Student: A glutamate juts from a helix beside the strands of our target, a DUF6894 domain-containing protein from Methylobacterium, and faces a nanobody.

The target sequence: MALYFFEVADPEFSIRDFDGTECTDGNAALEEALRTLCEVAADQPEKYNGRPLRIDVLDDSQRNVFSCEIQLTTTVHALNRLRSAA

The starting nanobody: QVQLVESGGGLVQPGGSLRLSCAASGFIFSLFAMNWVRQPPGKGLEWVSGISSNGGITTYADSVEGRFTIIRDNDKKMVYLQMTSLKTEDTAVYYCAREKSLTPPGGLESVAVEGQGTQVTVSS

A model of the two together, with the target as the first chain:
Amino acid sequence: MALYFFEVADPEFSIRDFDGTECTDGNAALEEALRTLCEVAADQPEKYNGRPLRIDVLDDSQRNVFSCEIQLTTTVHALNRLRSAA
Amino acid sequence: QVQLVESGGGLVQPGGSLRLSCAASGFIFSLFAMNWVRQPPGKGLEWVSGISSNGGITTYADSVEGRFTIIRDNDKKMVYLQMTSLKTEDTAVYYCAREKSLTPPGGLESVAVEGQGTQVTVSS
């Protein structure tokens, strides 16, 4: 068991984790971070469509051991956009 | 998986006190604001109280302000609701709920009920 800190950011804000979470190891901390990214993006898909959500995982020495990010992308295929003569 | 387990409910007389507990697991507890919501008999859900991720900001519905206190312990992954001066209209099933988003203060609040709740009955 070791203490890990999860710092979250998107282009508009950040959340600092002052308390930390005990995880079995670094892989467990990474799995928690990845699940959090998926859950938050799924709850707000429009917000993270074209905008990233990032989590930095820090150890108890405040060293960044993992960084992970989720970003949705959408391509719109619109045939009727070709009607403009301007 | 988000898991929230509520406990501490019971039968009390008007003017009495209760402390509800919520044990959280399956998510990074320290990143999320937490809420209490309740469902009175035959009615829909009603928001009761909220607490920011670090505990620095607490909010209350008008009907409970001054009587209820929300508390969190991030080390133990616990949320509490200290209820005093209980009234018969406080009778409800009480649920602990996680905020769905990481939006800074002022974002649109949205919560989901995850647990079975704990029954509070205030009756003489």

How do they meet?

Tutor: That glutamate, target E39, forms a salt bridge with binder R98, numbering sequentially along each chain rather than by an antibody scheme. Binder I28, L31 and L102 lie against the target's strands, while binder F32 rests on the helix. All structures and outcomes here come from computation, with nothing measured in an experiment.

Student: What happens with L31Y and P104N in the nanobody?

Tutor: The variant ranks lower than the start, which remains the baseline. Binder L31 sits against target V8, while P104 has no consistent partner. Tyrosine may be too bulky here, but the variant cannot be placed reliably, and either replacement could be responsible.

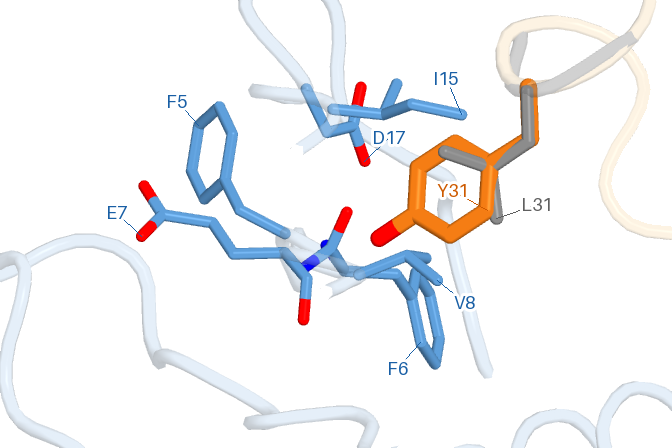
L31Y is overlaid on the earlier pose near target F6, V8 and D17, with the old side chain gray, the new one orange and target residues blue. Only one of the repeated predictions is pictured each time, with dashes for its possible hydrogen bonds; some don't hold up in repeat predictions, and the text doesn't count them.

Student: And K100L?

Tutor: It comes out ahead in the prediction and becomes the baseline. Leucine lies against target D43 as lysine does, and binder S110 gains a hydrogen bond to that aspartate. Lysine looks like a natural partner for an acid, yet it forms no salt bridge here, so its charge seems dispensable.

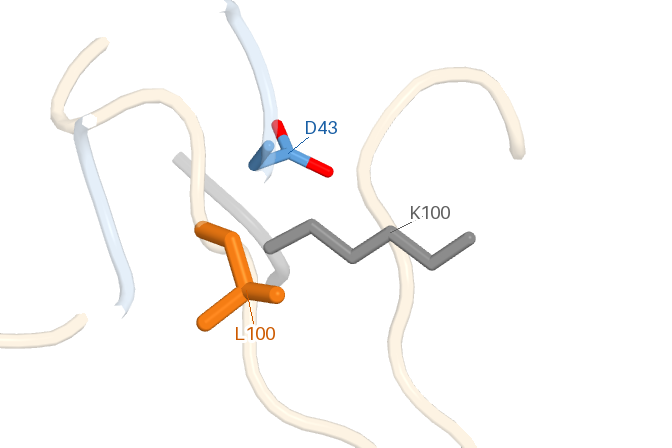
K100L is shown beside target D43.

Student: How about I28H with S53I?

Tutor: That pair ranks far lower. Binder I28 nestles against target F6 and E32, whereas S53 only grazes target I15. The variant has no dependable pose, though I suspect polar histidine is a poor substitute for hydrocarbon beside the phenylalanine ring.

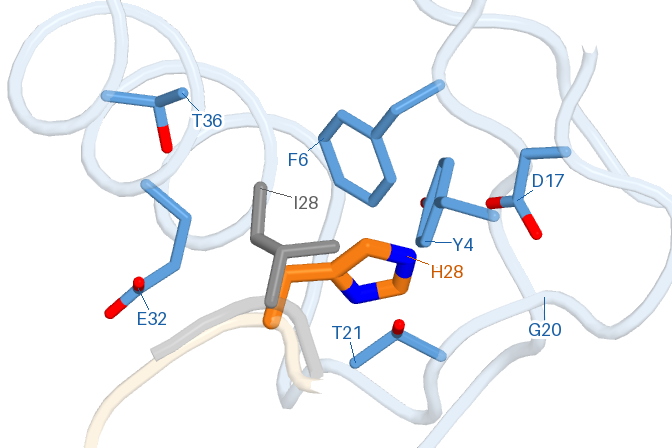
I28H is overlaid on the earlier pose near target F6, T21 and E32.

Student: What about I28S with S101T?

Tutor: They are predicted to weaken binding greatly. Serine would remove most of the surface that binder I28 offers target F6 and E32, while S101 merely brushes target D43 and Q44. That points toward position 28, without a trustworthy structure to confirm it.

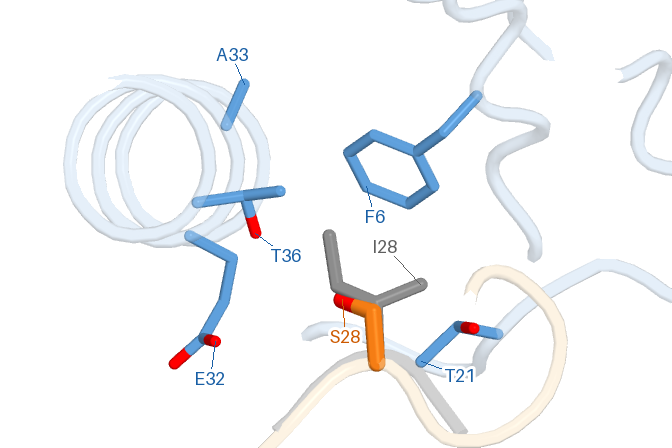
I28S is overlaid on the earlier pose near target F6, E32 and T36.

Student: Suppose the replacements are F32G and L100N.

Tutor: The variant falls far behind in the prediction. In the baseline, binder F32 touches target T36 and L100 touches target D43. Glycine deletes a ring and loosens the backbone, while asparagine makes a nonpolar position polar. Either might explain why no clear binding arrangement emerges.

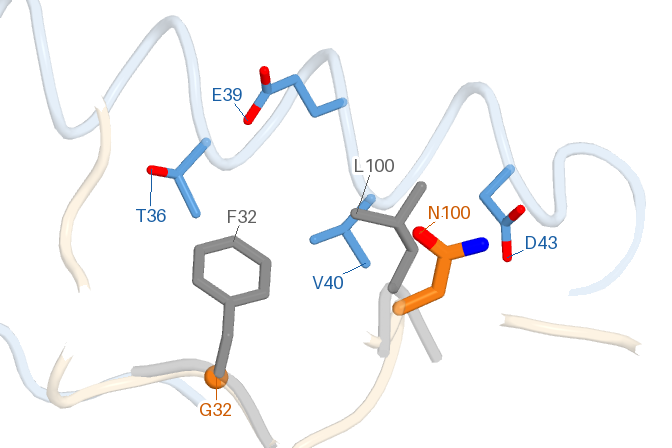
F32G and L100N are overlaid on the earlier pose near target T36, V40 and D43.

Student: What does R98Y do alone?

Tutor: It is predicted to bind much worse. Tyrosine has no positive charge to sustain the salt bridge with target E39, and the nanobody's placement becomes uncertain. As a lone replacement, it gives good reason to think the arginine helps anchor the complex.

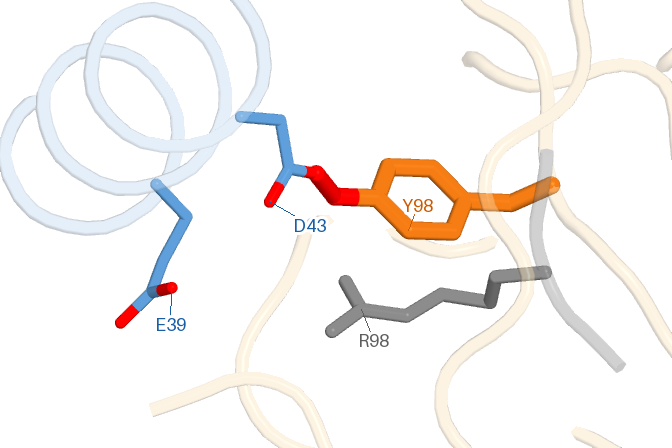
R98Y appears with target E39 and D43.

Student: And F27H together with L31K?

Tutor: These rank far below the baseline. Binder F27 hardly reaches target E32, but L31 presses against target F6 and V8. Burying lysine's charge there would probably be costly, although the new contacts are too uncertain to read.

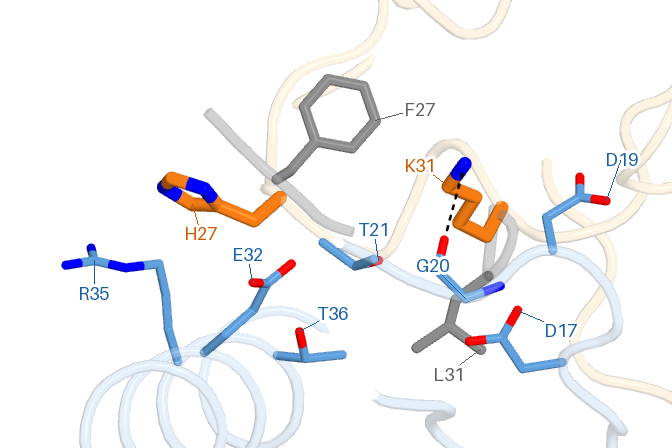
F27H and L31K appear with target D17, D19, T21 and E32.

Student: How do L31I and G107S fare?

Tutor: They come out far ahead in the prediction, and both enter the baseline. Binder I31 keeps target F6 and V8 and adds D17. Meanwhile, binder L102 gives up target V40 and picks up A9 and L53. Position 107 has no steady partner before or after. Isoleucine branches closer to the backbone than leucine and may fit these strands more snugly, but an indirect contribution from serine remains possible.

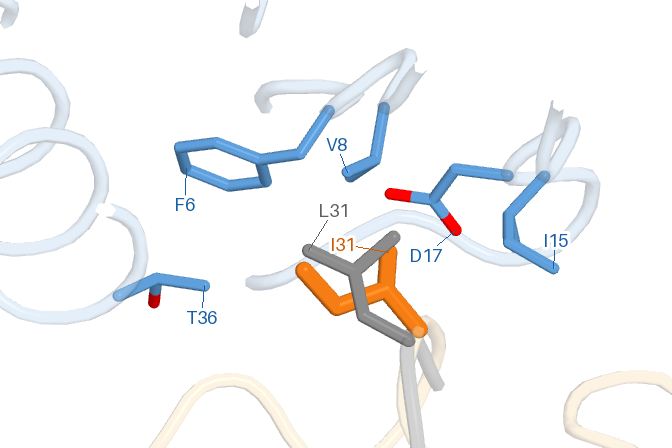
L31I is shown among target F6, V8, I15 and D17.

Student: What follows from L102F with S110G?

Tutor: This variant ranks lower. Binder L102 fits among target V8, A9, F13, I15 and L53; phenylalanine loses A9 and I15 while reaching V40. Glycine removes the hydrogen bonds from binder S110 to target D43 and Q44. Binder T103 also leaves target F13, and a new backbone hydrogen bond from binder L100 to target Q44 apparently cannot compensate.

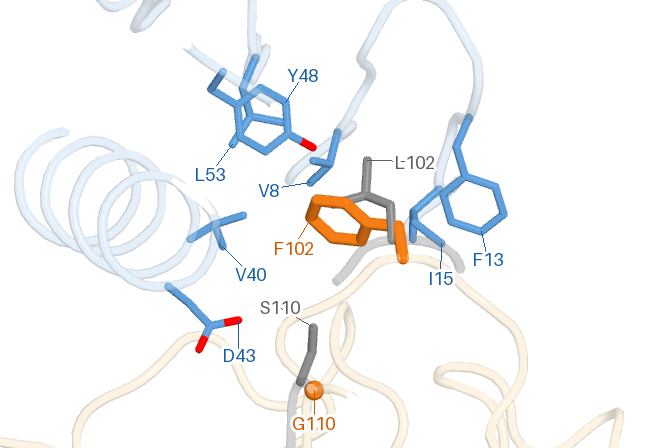
L102F and S110G appear with target V8, F13, V40, D43 and L53.

Student: What if I28H is paired with L100Y?

Tutor: Binding is predicted to weaken sharply. Rings replace the aliphatic side chains meeting target F6 and E32 on one side and D43 on the other, and no reliable complex results. Both variants containing I28H fare badly, which casts suspicion on histidine without isolating it.

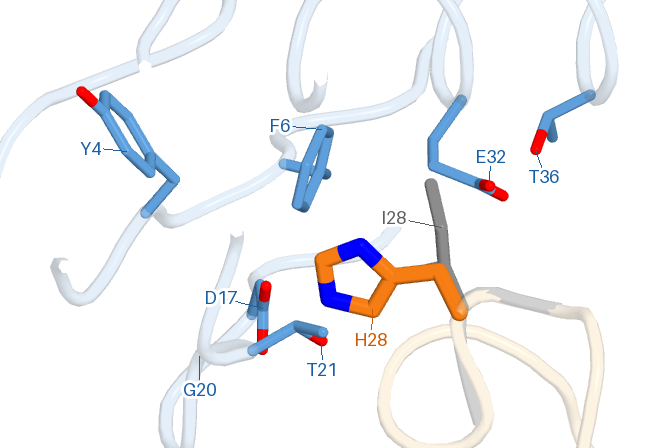
I28H is overlaid on the earlier pose beside target F6, E32 and T36.

Student: And I28L with G56D?

Tutor: This pair ranks higher and is carried into the baseline. Binder L28 retains target F6 and E32 and also reaches T21, while position 56 makes no lasting contact as either residue. Leucine plausibly preserves the nonpolar surface with a more suitable shape, though the aspartate could contribute too.

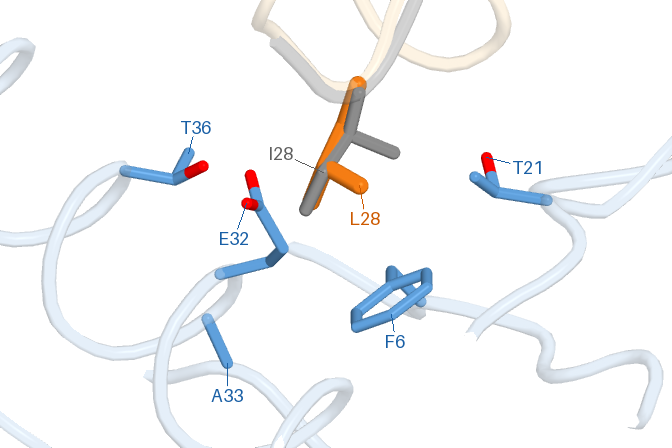
I28L is shown with target F6, T21 and E32.

Student: Where do R98N and L100I land?

Tutor: Far behind in the prediction. Short, neutral asparagine cannot reproduce the salt bridge to target E39, and isoleucine reshapes the side chain beside target D43. The pose is unresolved, but the result echoes R98Y, making the missing arginine the likelier cause.

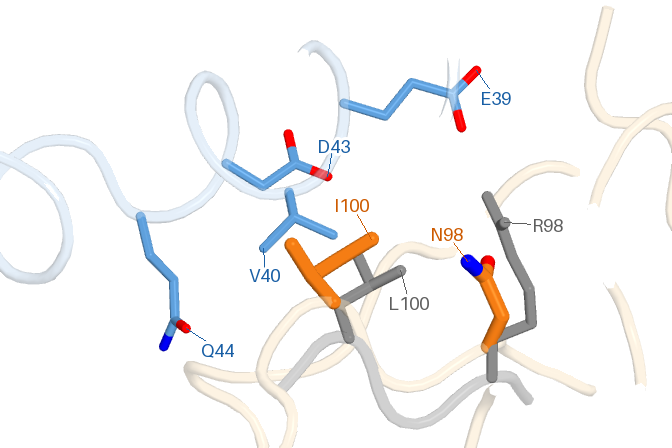
R98N and L100I appear with target E39, V40 and D43.

Student: How about I31H and T103S?

Tutor: The variant is predicted to bind far worse. Binder I31 meets target F6, V8 and D17, and T103 leans on target F13; their successors cannot be located with confidence. Tyrosine, lysine and histidine at position 31 all occur in losing pairs, suggesting a preference for a compact hydrocarbon.

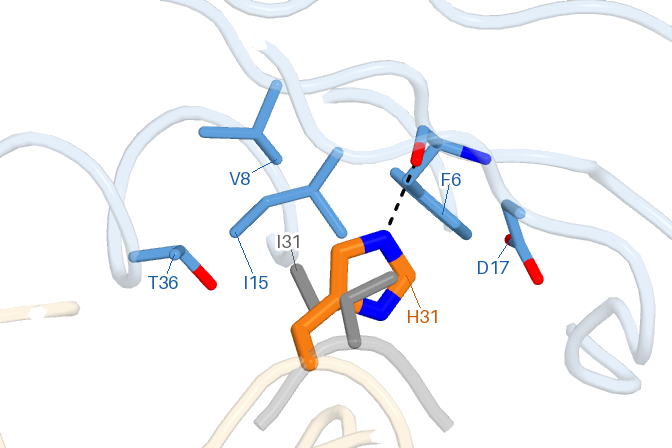
I31H is shown among target F6, V8 and D17.

Student: What comes of G26I with F32H?

Tutor: It ranks much lower. Binder F32 covers target T36 and V40, whereas histidine only skims T36, perhaps because its smaller, polar ring suits those methyl groups poorly. Position 26 stays without a regular partner. Binder F27 gains contacts with target T21, C23 and E32, but S110 loses its hydrogen bond to target Q44. New contacts alone do not guarantee improvement.

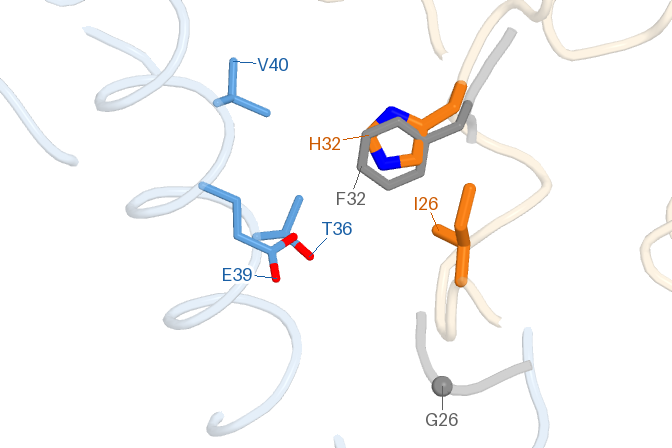
G26I and F32H appear with target T36, E39 and V40.

Student: And S110I by itself?

Tutor: That replacement is predicted to weaken binding substantially. Isoleucine lacks the hydroxyl that can hydrogen-bond to target D43 and Q44, and it finds no stable contact. Binder L100 shifts from target D43 to I15 and V40, and binder L102 loses target V8 and A9. Although binder R98 gains a salt bridge to target D43, the serine appears to hold this loop in a more favorable position.

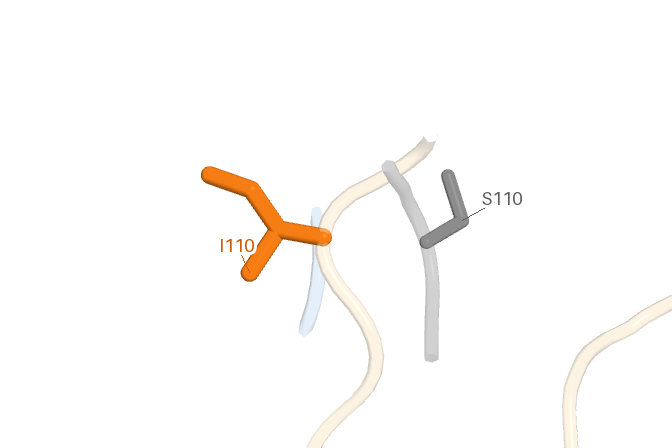
S110I is shown with the old binder laid onto the new pose and no target residue near enough to draw.

Student: What about L100V with S101N?

Tutor: They come out well behind in the prediction, by a large margin. Valine still touches target D43, and asparagine settles against target Q44. However, binder L102 loses target A9, D10 and F13 while gaining V40, and binder P104 now meets F13. The cost may lie in drawing L102 away from the strands.

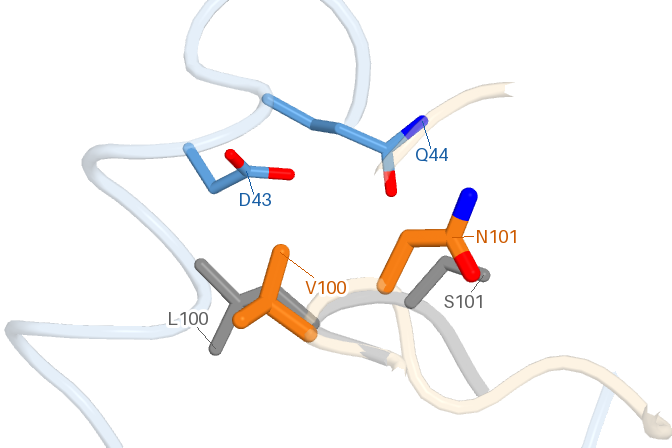
L100V and S101N appear beside target D43 and Q44.

Student: Which design is best overall?

Tutor: The baseline carrying I28L, L31I, G56D, K100L and G107S. It ranks far higher than the start, and its interface is predicted with confidence.

Its sequence: QVQLVESGGGLVQPGGSLRLSCAASGFLFSIFAMNWVRQPPGKGLEWVSGISSNGDITTYADSVEGRFTIIRDNDKKMVYLQMTSLKTEDTAVYYCARELSLTPPGSLESVAVEGQGTQVTVSS

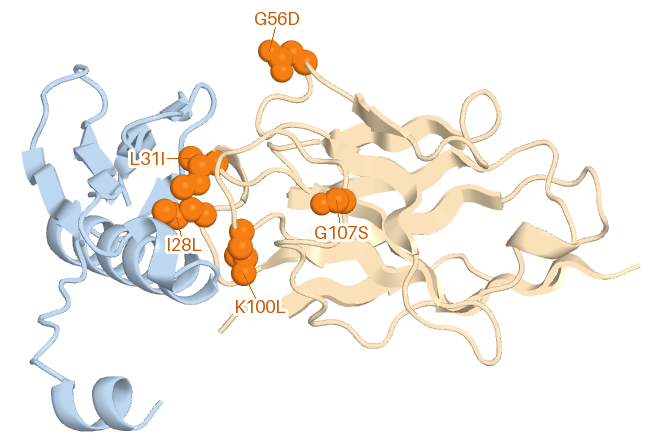
The whole final complex shows the target in pale blue and the binder in pale orange, with side chains that differ from the start as orange spheres.

Student: So what does this target want from a binder?

Tutor: The predictions favor aliphatic side chains against its strands: binder L28 at target F6 and T21, binder I31 at target F6 and V8, and binder L102 among target V8, A9, D10, F13 and L53. Along the helix, they favor binder F32 over target T36 and V40, binder R98 paired with target E39, and binder L100 beside target D43, with the small, polar S110 hydrogen-bonding to target D43 and Q44. Binder S30 and N74 add hydrogen bonds to target D17 and D19, though no variant tests them.

They disfavor losing the binder's arginine at 98 or serine at 110. Less certainly, since those replacements come in pairs, they also argue against polar or aromatic side chains at 28 and 31, a smaller or more polar residue at 32, and loop changes that pull L102 off the strands.